# Nanobody substitutions against ComG operon protein 7

The site on ComG operon protein 7, from the Bacillus cereus group, posed a problem of mixed chemistry. It lay mostly along strands, with hydrophobic side chains interspersed among polar and charged ones. A binder had to cover the greasy patches without leaving buried polar groups short of partners.

Target sequence: MKLIEQKFLLDELLNQSITDIKKDLQQKEKEGTFFFQYEKGEASGNYVFENDLILVALQCTLKQEAFYTVSFRYRKKDGKIVDWIEG

Starting nanobody (VHH): QVQLQESGGGLVQAGGSLRLSCVASGRTSGLNSMVWFRQAPGKERKFVAAIFNRITHYAESVKGRFTISRDNAKNTVHLQMNSLKPEDTAVYYCHSIDPRERAEYWGKGTQVTVSS

Computed backbone of the complex, before any changes:
């Protein structure tokens, strides 16, 4: 798989997972974990509550094991991501 | 299964330093994060610091004073606590997850007491 295709697939996986993570977090009130399985790979991680923000640690992994990690703070009140740190 | 064990707590004067360690043992290959929480008597458990892969996060109240790090072996995470204040007095817990197993693990905690 070419690097360009891996990046495209990881970006697609990331976008799908962010949508699902936001939906999952709407009904959460304490720290926890998430795991989403998709056709092209998986998204996993955890979240902790910090006042009115949720700190989310996310890893996206393709079936061929290429991966991408990011942490972000999510404000549930208005649905906005207020920082974004890639690793 | 996974066991987490904290160490390094104790009694220290304000302005002092302590270094906490959390050692993971057992089936640790699925763990992808380590988080420190603390709980003062009569208070809710609160987030302190986290390391996910190489990304670190800190509660605002400890930023600049505490540093989380991971050893190369990946089985031990440290919390270096500098410029300690009486408000840092709490039981400190390490926490980790295995997302594929949908499992959360907690240590038993280590007491940190900061005297004025």
């Amino acid at each position: 798989m070419k690097l360009i295709e891996q990046k495209f697939l990881l970006d697609e996986l990331l976008n799908q997972s962010i949508t699902d993570i936001k939906k999952d977090l709407q009904q959460k009130e304490k720290e926890g974990t998430f795991f989403f399985q998709y056709e092209k790979g998986e998204a996993s991680g955890n979240y902790v509550f910090e006042n009115d923000l949720i700190l989310v640690a996310l890893q996206c992994t393709l079936k061929q094991e290429a991966f991408y990690t990011v942490s972000f703070r999510y404000r549930k009140k208005d649905g906005k991501i207020v920082d974004w740190i890639e690793g | 299964q996974v066991q987490l064990q904290e160490s390094g707590g104790g009694l220290v004067q304000a302005g002092g330093s302590l270094r906490l360690s959390c050692v993971a043992s057992g089936r640790t290959s699925g763990l992808n994060s380590m988080v420190w929480f603390r709980q003062a008597p009569g208070k809710e458990r609160k987030f302190v610091a986290a390391i996910f892969n190489r990304i670190t996060h800190y509660a605002e109240s400890v930023k600049g004073r505490f540093t989380i790090s991971r050893d190369n072996a990946k089985n031990t995470v440290h919390l270096q606590m500098n410029s300690l204040k009486p408000e840092d007095t709490a039981v400190y817990y390490c926490h980790s997850i295995d997302p594929r197993e949908r499992a959360e693990y907690w240590g038993k905690g280590t007491q940190v007491t900061v005297s004025s």

All structures and effects described here came from computation, with nothing measured in the laboratory. Residues are numbered sequentially along each chain, not by an antibody scheme. Each mutant was made from the best design so far, called the reference, and compared with it.

1. Arg100Met, in CDR3, was predicted to be harmful. Arg100 had rested against target Phe35 and formed a salt bridge with target Glu42, whereas the mutant could not be placed reliably on the target. Methionine kept a long, flexible chain but lacked the charge, which suggested that the ion pair mattered.

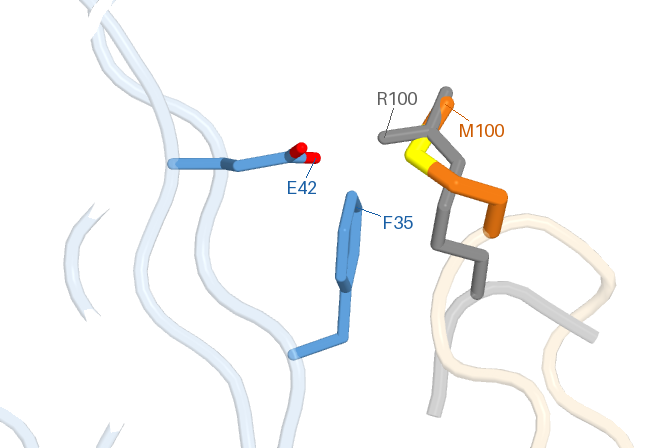
Arg100Met beside target Phe35 and Glu42, with the old side chain in gray, the new one in orange and target residues in blue. The close-ups each come from a single predicted structure, whose polar contacts are dashed; only those that persist from model to model count as bonds in the text.

2. Glu104Lys, also in CDR3, was expected to give a weaker binder. Glu104 had only grazed target Glu31, Gly32 and Thr33, yet the charge reversal left no dependable model of the complex. Those faint contacts did not explain the loss.

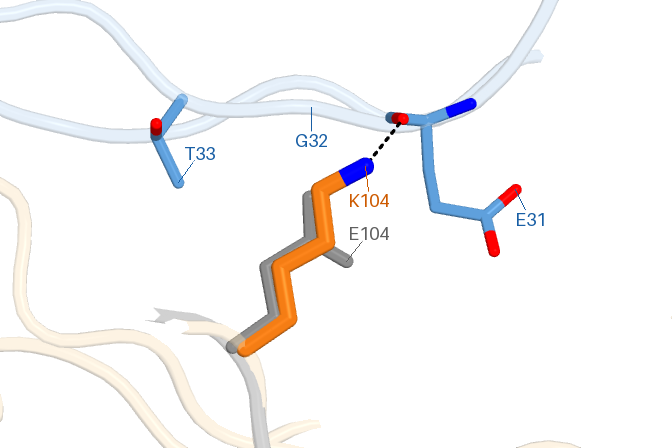
Glu104Lys with target Glu31, Gly32 and Thr33.

3. Phe52Gln, in CDR2, was predicted to be very harmful. The phenyl ring had lain against target Ala57, Leu58 and Thr69, and with glutamine the binding mode became uncertain. A flexible amide was probably a poor replacement for a broad ring over this largely nonpolar patch.

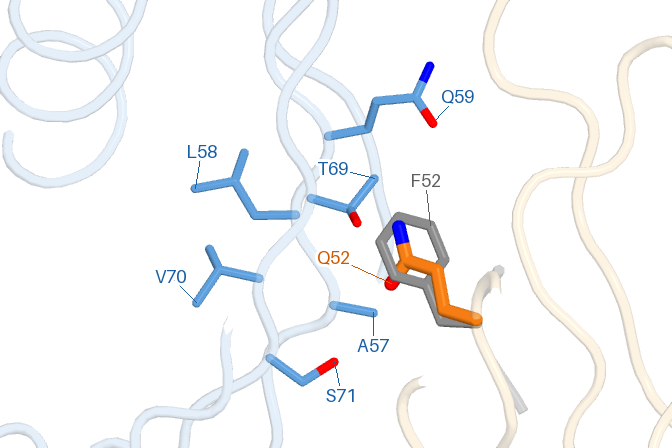
Phe52Gln with target Ala57 to Gln59 and Thr69 to Ser71.

4. With Phe52His, a weaker binder was expected. No convincing arrangement replaced the packing against target Ala57, Leu58 and Thr69. The penalty was milder than with glutamine, perhaps because histidine preserved a flat ring, though a smaller and more polar one than phenylalanine's.

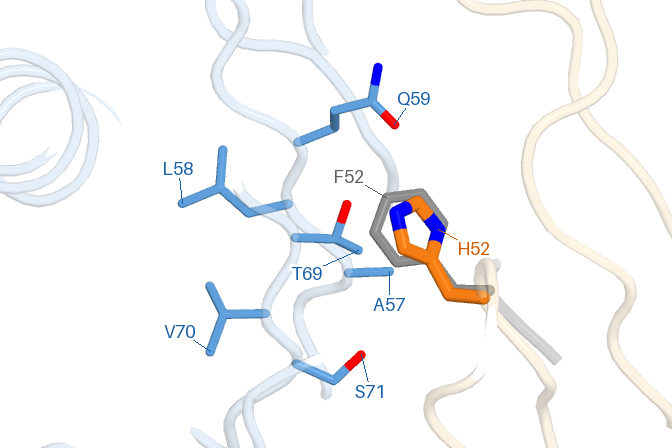
Phe52His near target Ala57, Leu58, Thr69 and their neighbors.

5. Ile55Tyr, in CDR2, gave what was expected to be a much weaker binder. Ile55 had fitted against target Val70, Ser71 and the terminal stretch from Ile85 to Gly87. The mutant had no well-defined placement, possibly because the long phenol could not fit where a compact aliphatic group had sat.

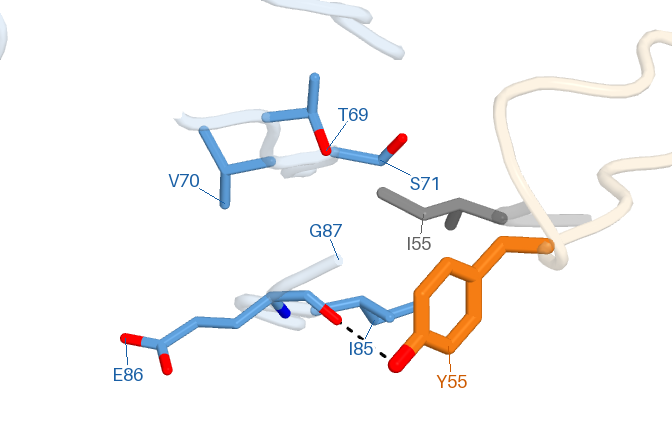
Ile55Tyr with target Thr69 to Ser71 and Ile85 to Gly87.

6. Pro99Leu, in CDR3, was predicted to be helpful. Proline had touched target Ser44, and leucine reached Gly45 as well. Elsewhere, binder Arg102 gained packing against target Phe35 and binder Phe52 against target Ser71, while binder Ile55 lost contact with target Val70, Ser71 and Glu86. The benefit may have come from leucine's longer reach, from freeing the loop of proline's constraint, or both. This mutant became the reference.

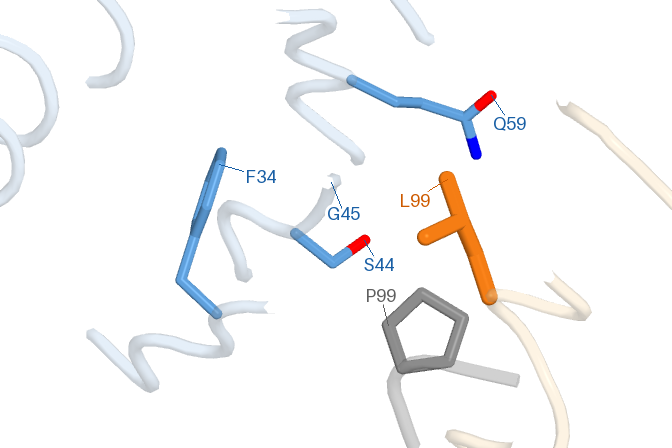
Pro99Leu with target Phe34, Ser44, Gly45 and Gln59.

7. His57Ile, in CDR2, was predicted to do harm. Histidine had leaned on target Leu55 and hydrogen-bonded to target Ser71. Isoleucine touched both but could not make the bond, and the contacts of binder Phe52 and Ile55 shifted. Nonpolar contact apparently did not make up for depriving the serine hydroxyl of its partner.

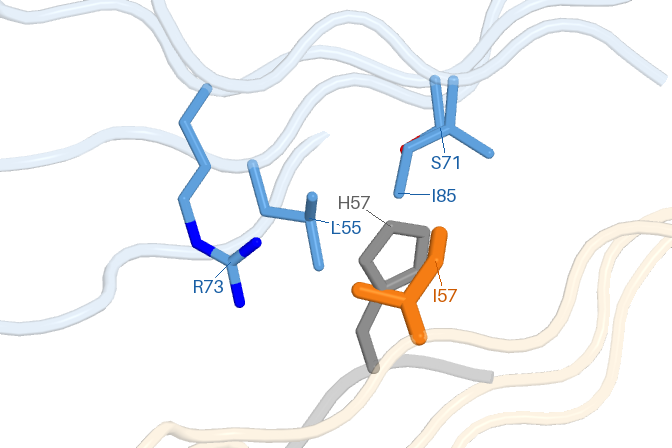
His57Ile with target Leu55, Ser71, Arg73 and Ile85.

8. Glu104Asp was predicted to be harmless but no improvement, and was not kept. The shorter acid gave up steady contact with target Thr33. Binder Ile55 picked up target Gly87, while binder Phe52 lost target Ser71. Beside the lysine result, this hinted that charge mattered more than reach at position 104.

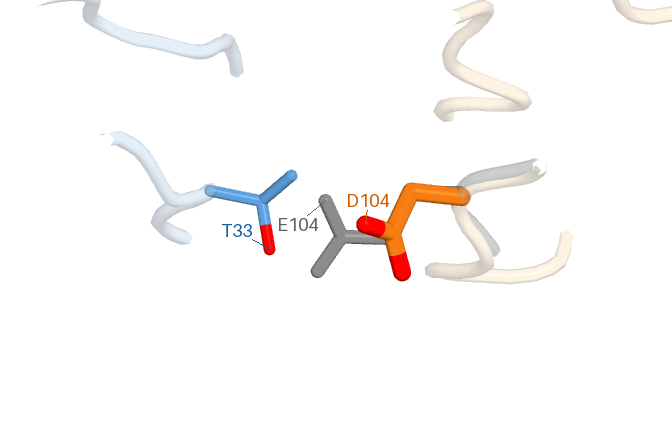
Glu104Asp beside target Thr33.

9. Ile97Trp, in CDR3, was expected to weaken binding. Tryptophan retained isoleucine's contacts with target Thr33 and Asn46 and added Gly45, so the contacts alone did not account for the result. The bulky indole may have crowded this polar stretch.

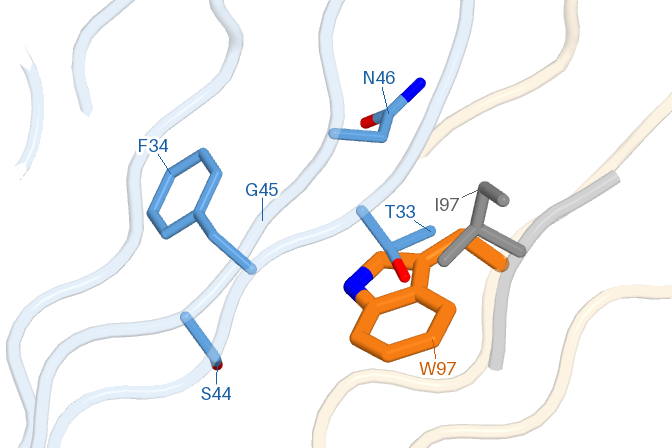
Ile97Trp with target Thr33, Phe34 and Ser44 to Asn46.

10. For Arg102Met, in CDR3, the prediction was a much weaker binder. Arg102 had lain against target Phe35, and the mutant yielded no trustworthy complex. A guanidinium group can attract an aromatic ring through a cation–π interaction, which offered a plausible reason why neutral methionine could not stand in.

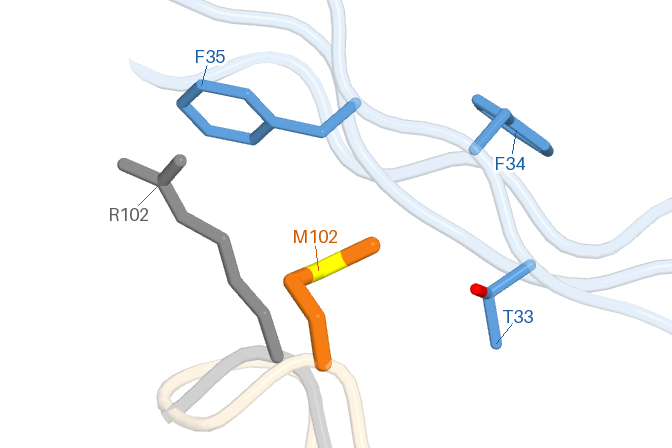
Arg102Met with target Thr33, Phe34 and Phe35.

11. Phe52Tyr was expected to make a stronger binder. The ring kept its packing against target Leu55, Ala57 and Ser71 while gaining a hydrogen bond to target Asn46, and binder Ile55 gained contact with target Gly87. Unlike glutamine or histidine, tyrosine seemed to supply a polar partner without sacrificing the six-membered ring. This mutant, carrying Phe52Tyr + Pro99Leu, became the reference.

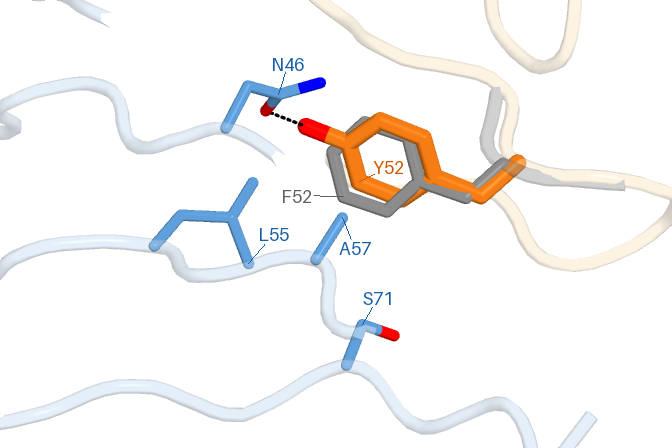
Phe52Tyr with target Asn46, Leu55, Ala57 and Ser71.

12. His57Ile, now in the Tyr52 background, was predicted to be very harmful. In this reference, histidine packed against target Leu55 and Ser71 and hydrogen-bonded to both Ser71 and Arg73. With isoleucine, the nanobody's position could no longer be modelled with confidence. The larger penalty than in mutant 7 was consistent with histidine having more polar interactions to lose.

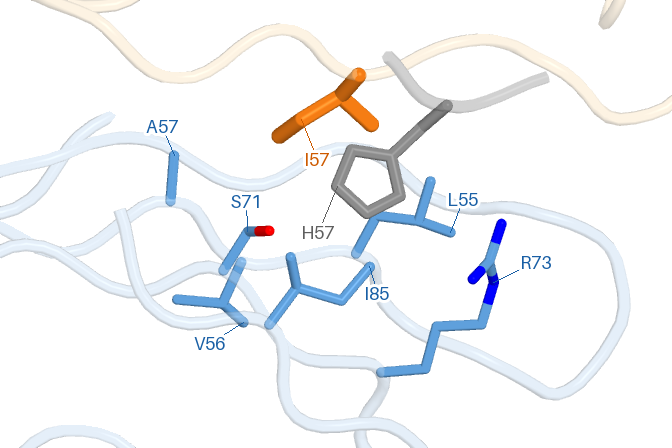
His57Ile with target Leu55 to Ala57, Ser71, Arg73 and Ile85.

13. Ala50Asp, in CDR2, was expected to bind far more weakly. Alanine had just brushed target Leu55, and no reliable complex emerged for aspartate. A larger, charged group beside that leucine would probably have shed water without finding a compensating partner.

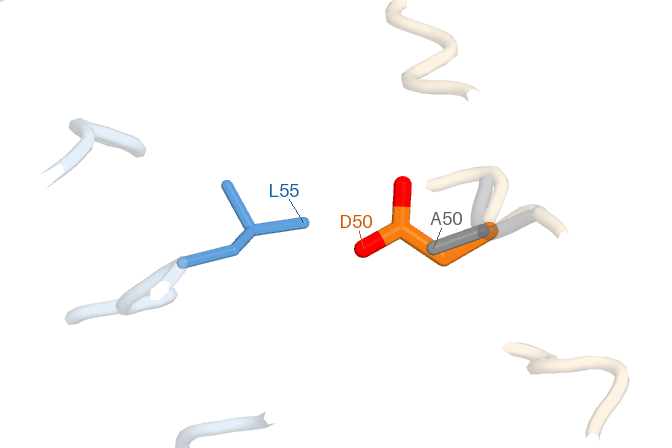
Ala50Asp, laid onto the reference's pose, beside target Leu55.

14. Leu99Ile was predicted to be strongly harmful. Leucine had spanned target Ser44, Gly45 and Gln59, whereas its isomer met only Gly45. A backbone hydrogen bond between binder Glu60 and target Glu50 also disappeared. Branching nearer the main chain likely shortened the reach and may have shifted how the nanobody sat.

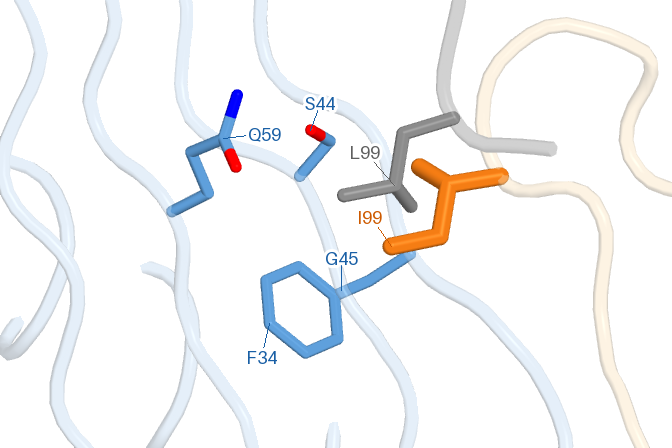
Leu99Ile with target Phe34, Ser44, Gly45 and Gln59.

15. From His57Asn, a much weaker binder was expected. Asparagine still touched target Leu55 and hydrogen-bonded to target Ser71 and Arg73, but no longer packed against Ser71. Binder Tyr52 lost its bond to target Asn46 and traded target Leu55 and Ser71 for Leu58 and Thr69, while binder Ile55 gained target Val70. The histidine ring therefore appeared to contribute shape as well as polarity, perhaps holding Tyr52 in place.

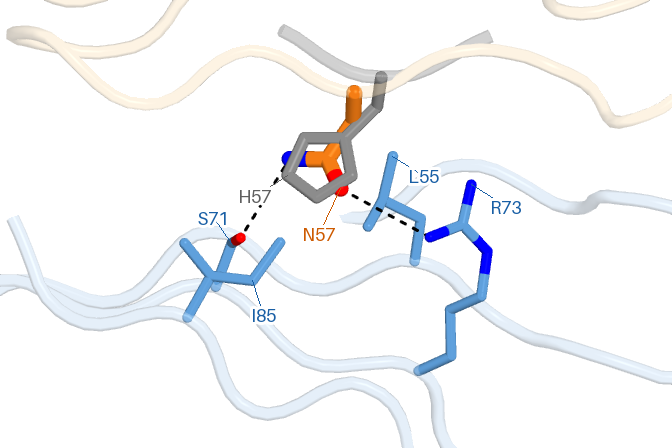
His57Asn with target Leu55, Ser71, Arg73 and Ile85.

16. Gly30Asn, in CDR1, was predicted to be neutral and was not carried forward. Neither residue made lasting contact with the target, which probably explained the indifference.

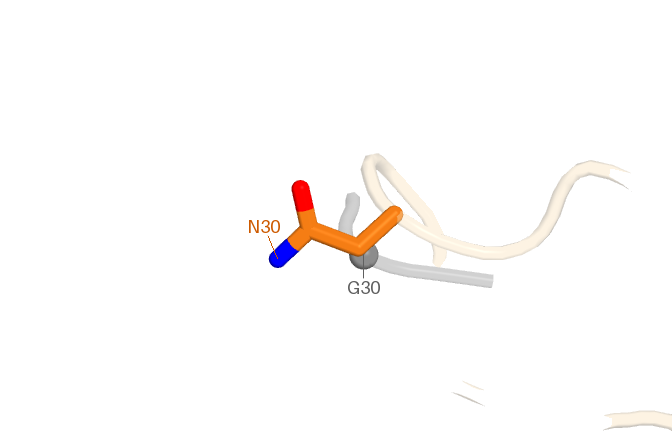
Gly30Asn, with no target residue close enough to be drawn.

The best design overall carried Phe52Tyr + Pro99Leu. It was expected to be a much stronger binder than the starting nanobody, although its interface was modelled with only moderate confidence.

Final sequence: QVQLQESGGGLVQAGGSLRLSCVASGRTSGLNSMVWFRQAPGKERKFVAAIYNRITHYAESVKGRFTISRDNAKNTVHLQMNSLKPEDTAVYYCHSIDLRERAEYWGKGTQVTVSS

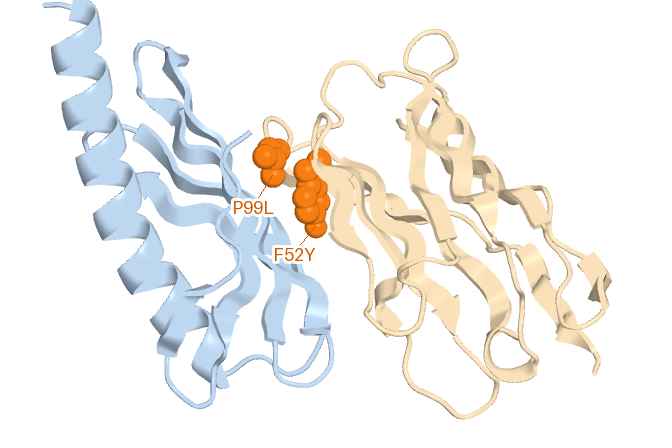
The final complex, with the target in pale blue, the binder in pale orange and the Phe52Tyr + Pro99Leu side chains as orange spheres.

In CDR2, the predictions favored rings that both packed and hydrogen-bonded: tyrosine at binder position 52, reaching target Asn46, and histidine at 57, engaging target Ser71 and Arg73. In CDR3 they favored leucine at 99, across target Ser44, Gly45 and Gln59, and arginine at 102, against target Phe35. Arginine was also preferred to methionine at 100 in the starting design, though its salt bridge was absent from the final model. Framework residues Phe37, Phe47 and Trp106 added packing and binder Arg45 paired with target Glu31, but none of these was varied.

The predictions disfavored replacing the binder's isoleucines at 55 and 97 with large aromatics, putting an acid at 50, reversing the charge at 104, or removing the rings at 52 and 57. Even conservative substitutions, such as isoleucine at 99 or asparagine at 57, were predicted to be costly, so this surface appeared to ask for the fitting shape as well as the fitting chemistry.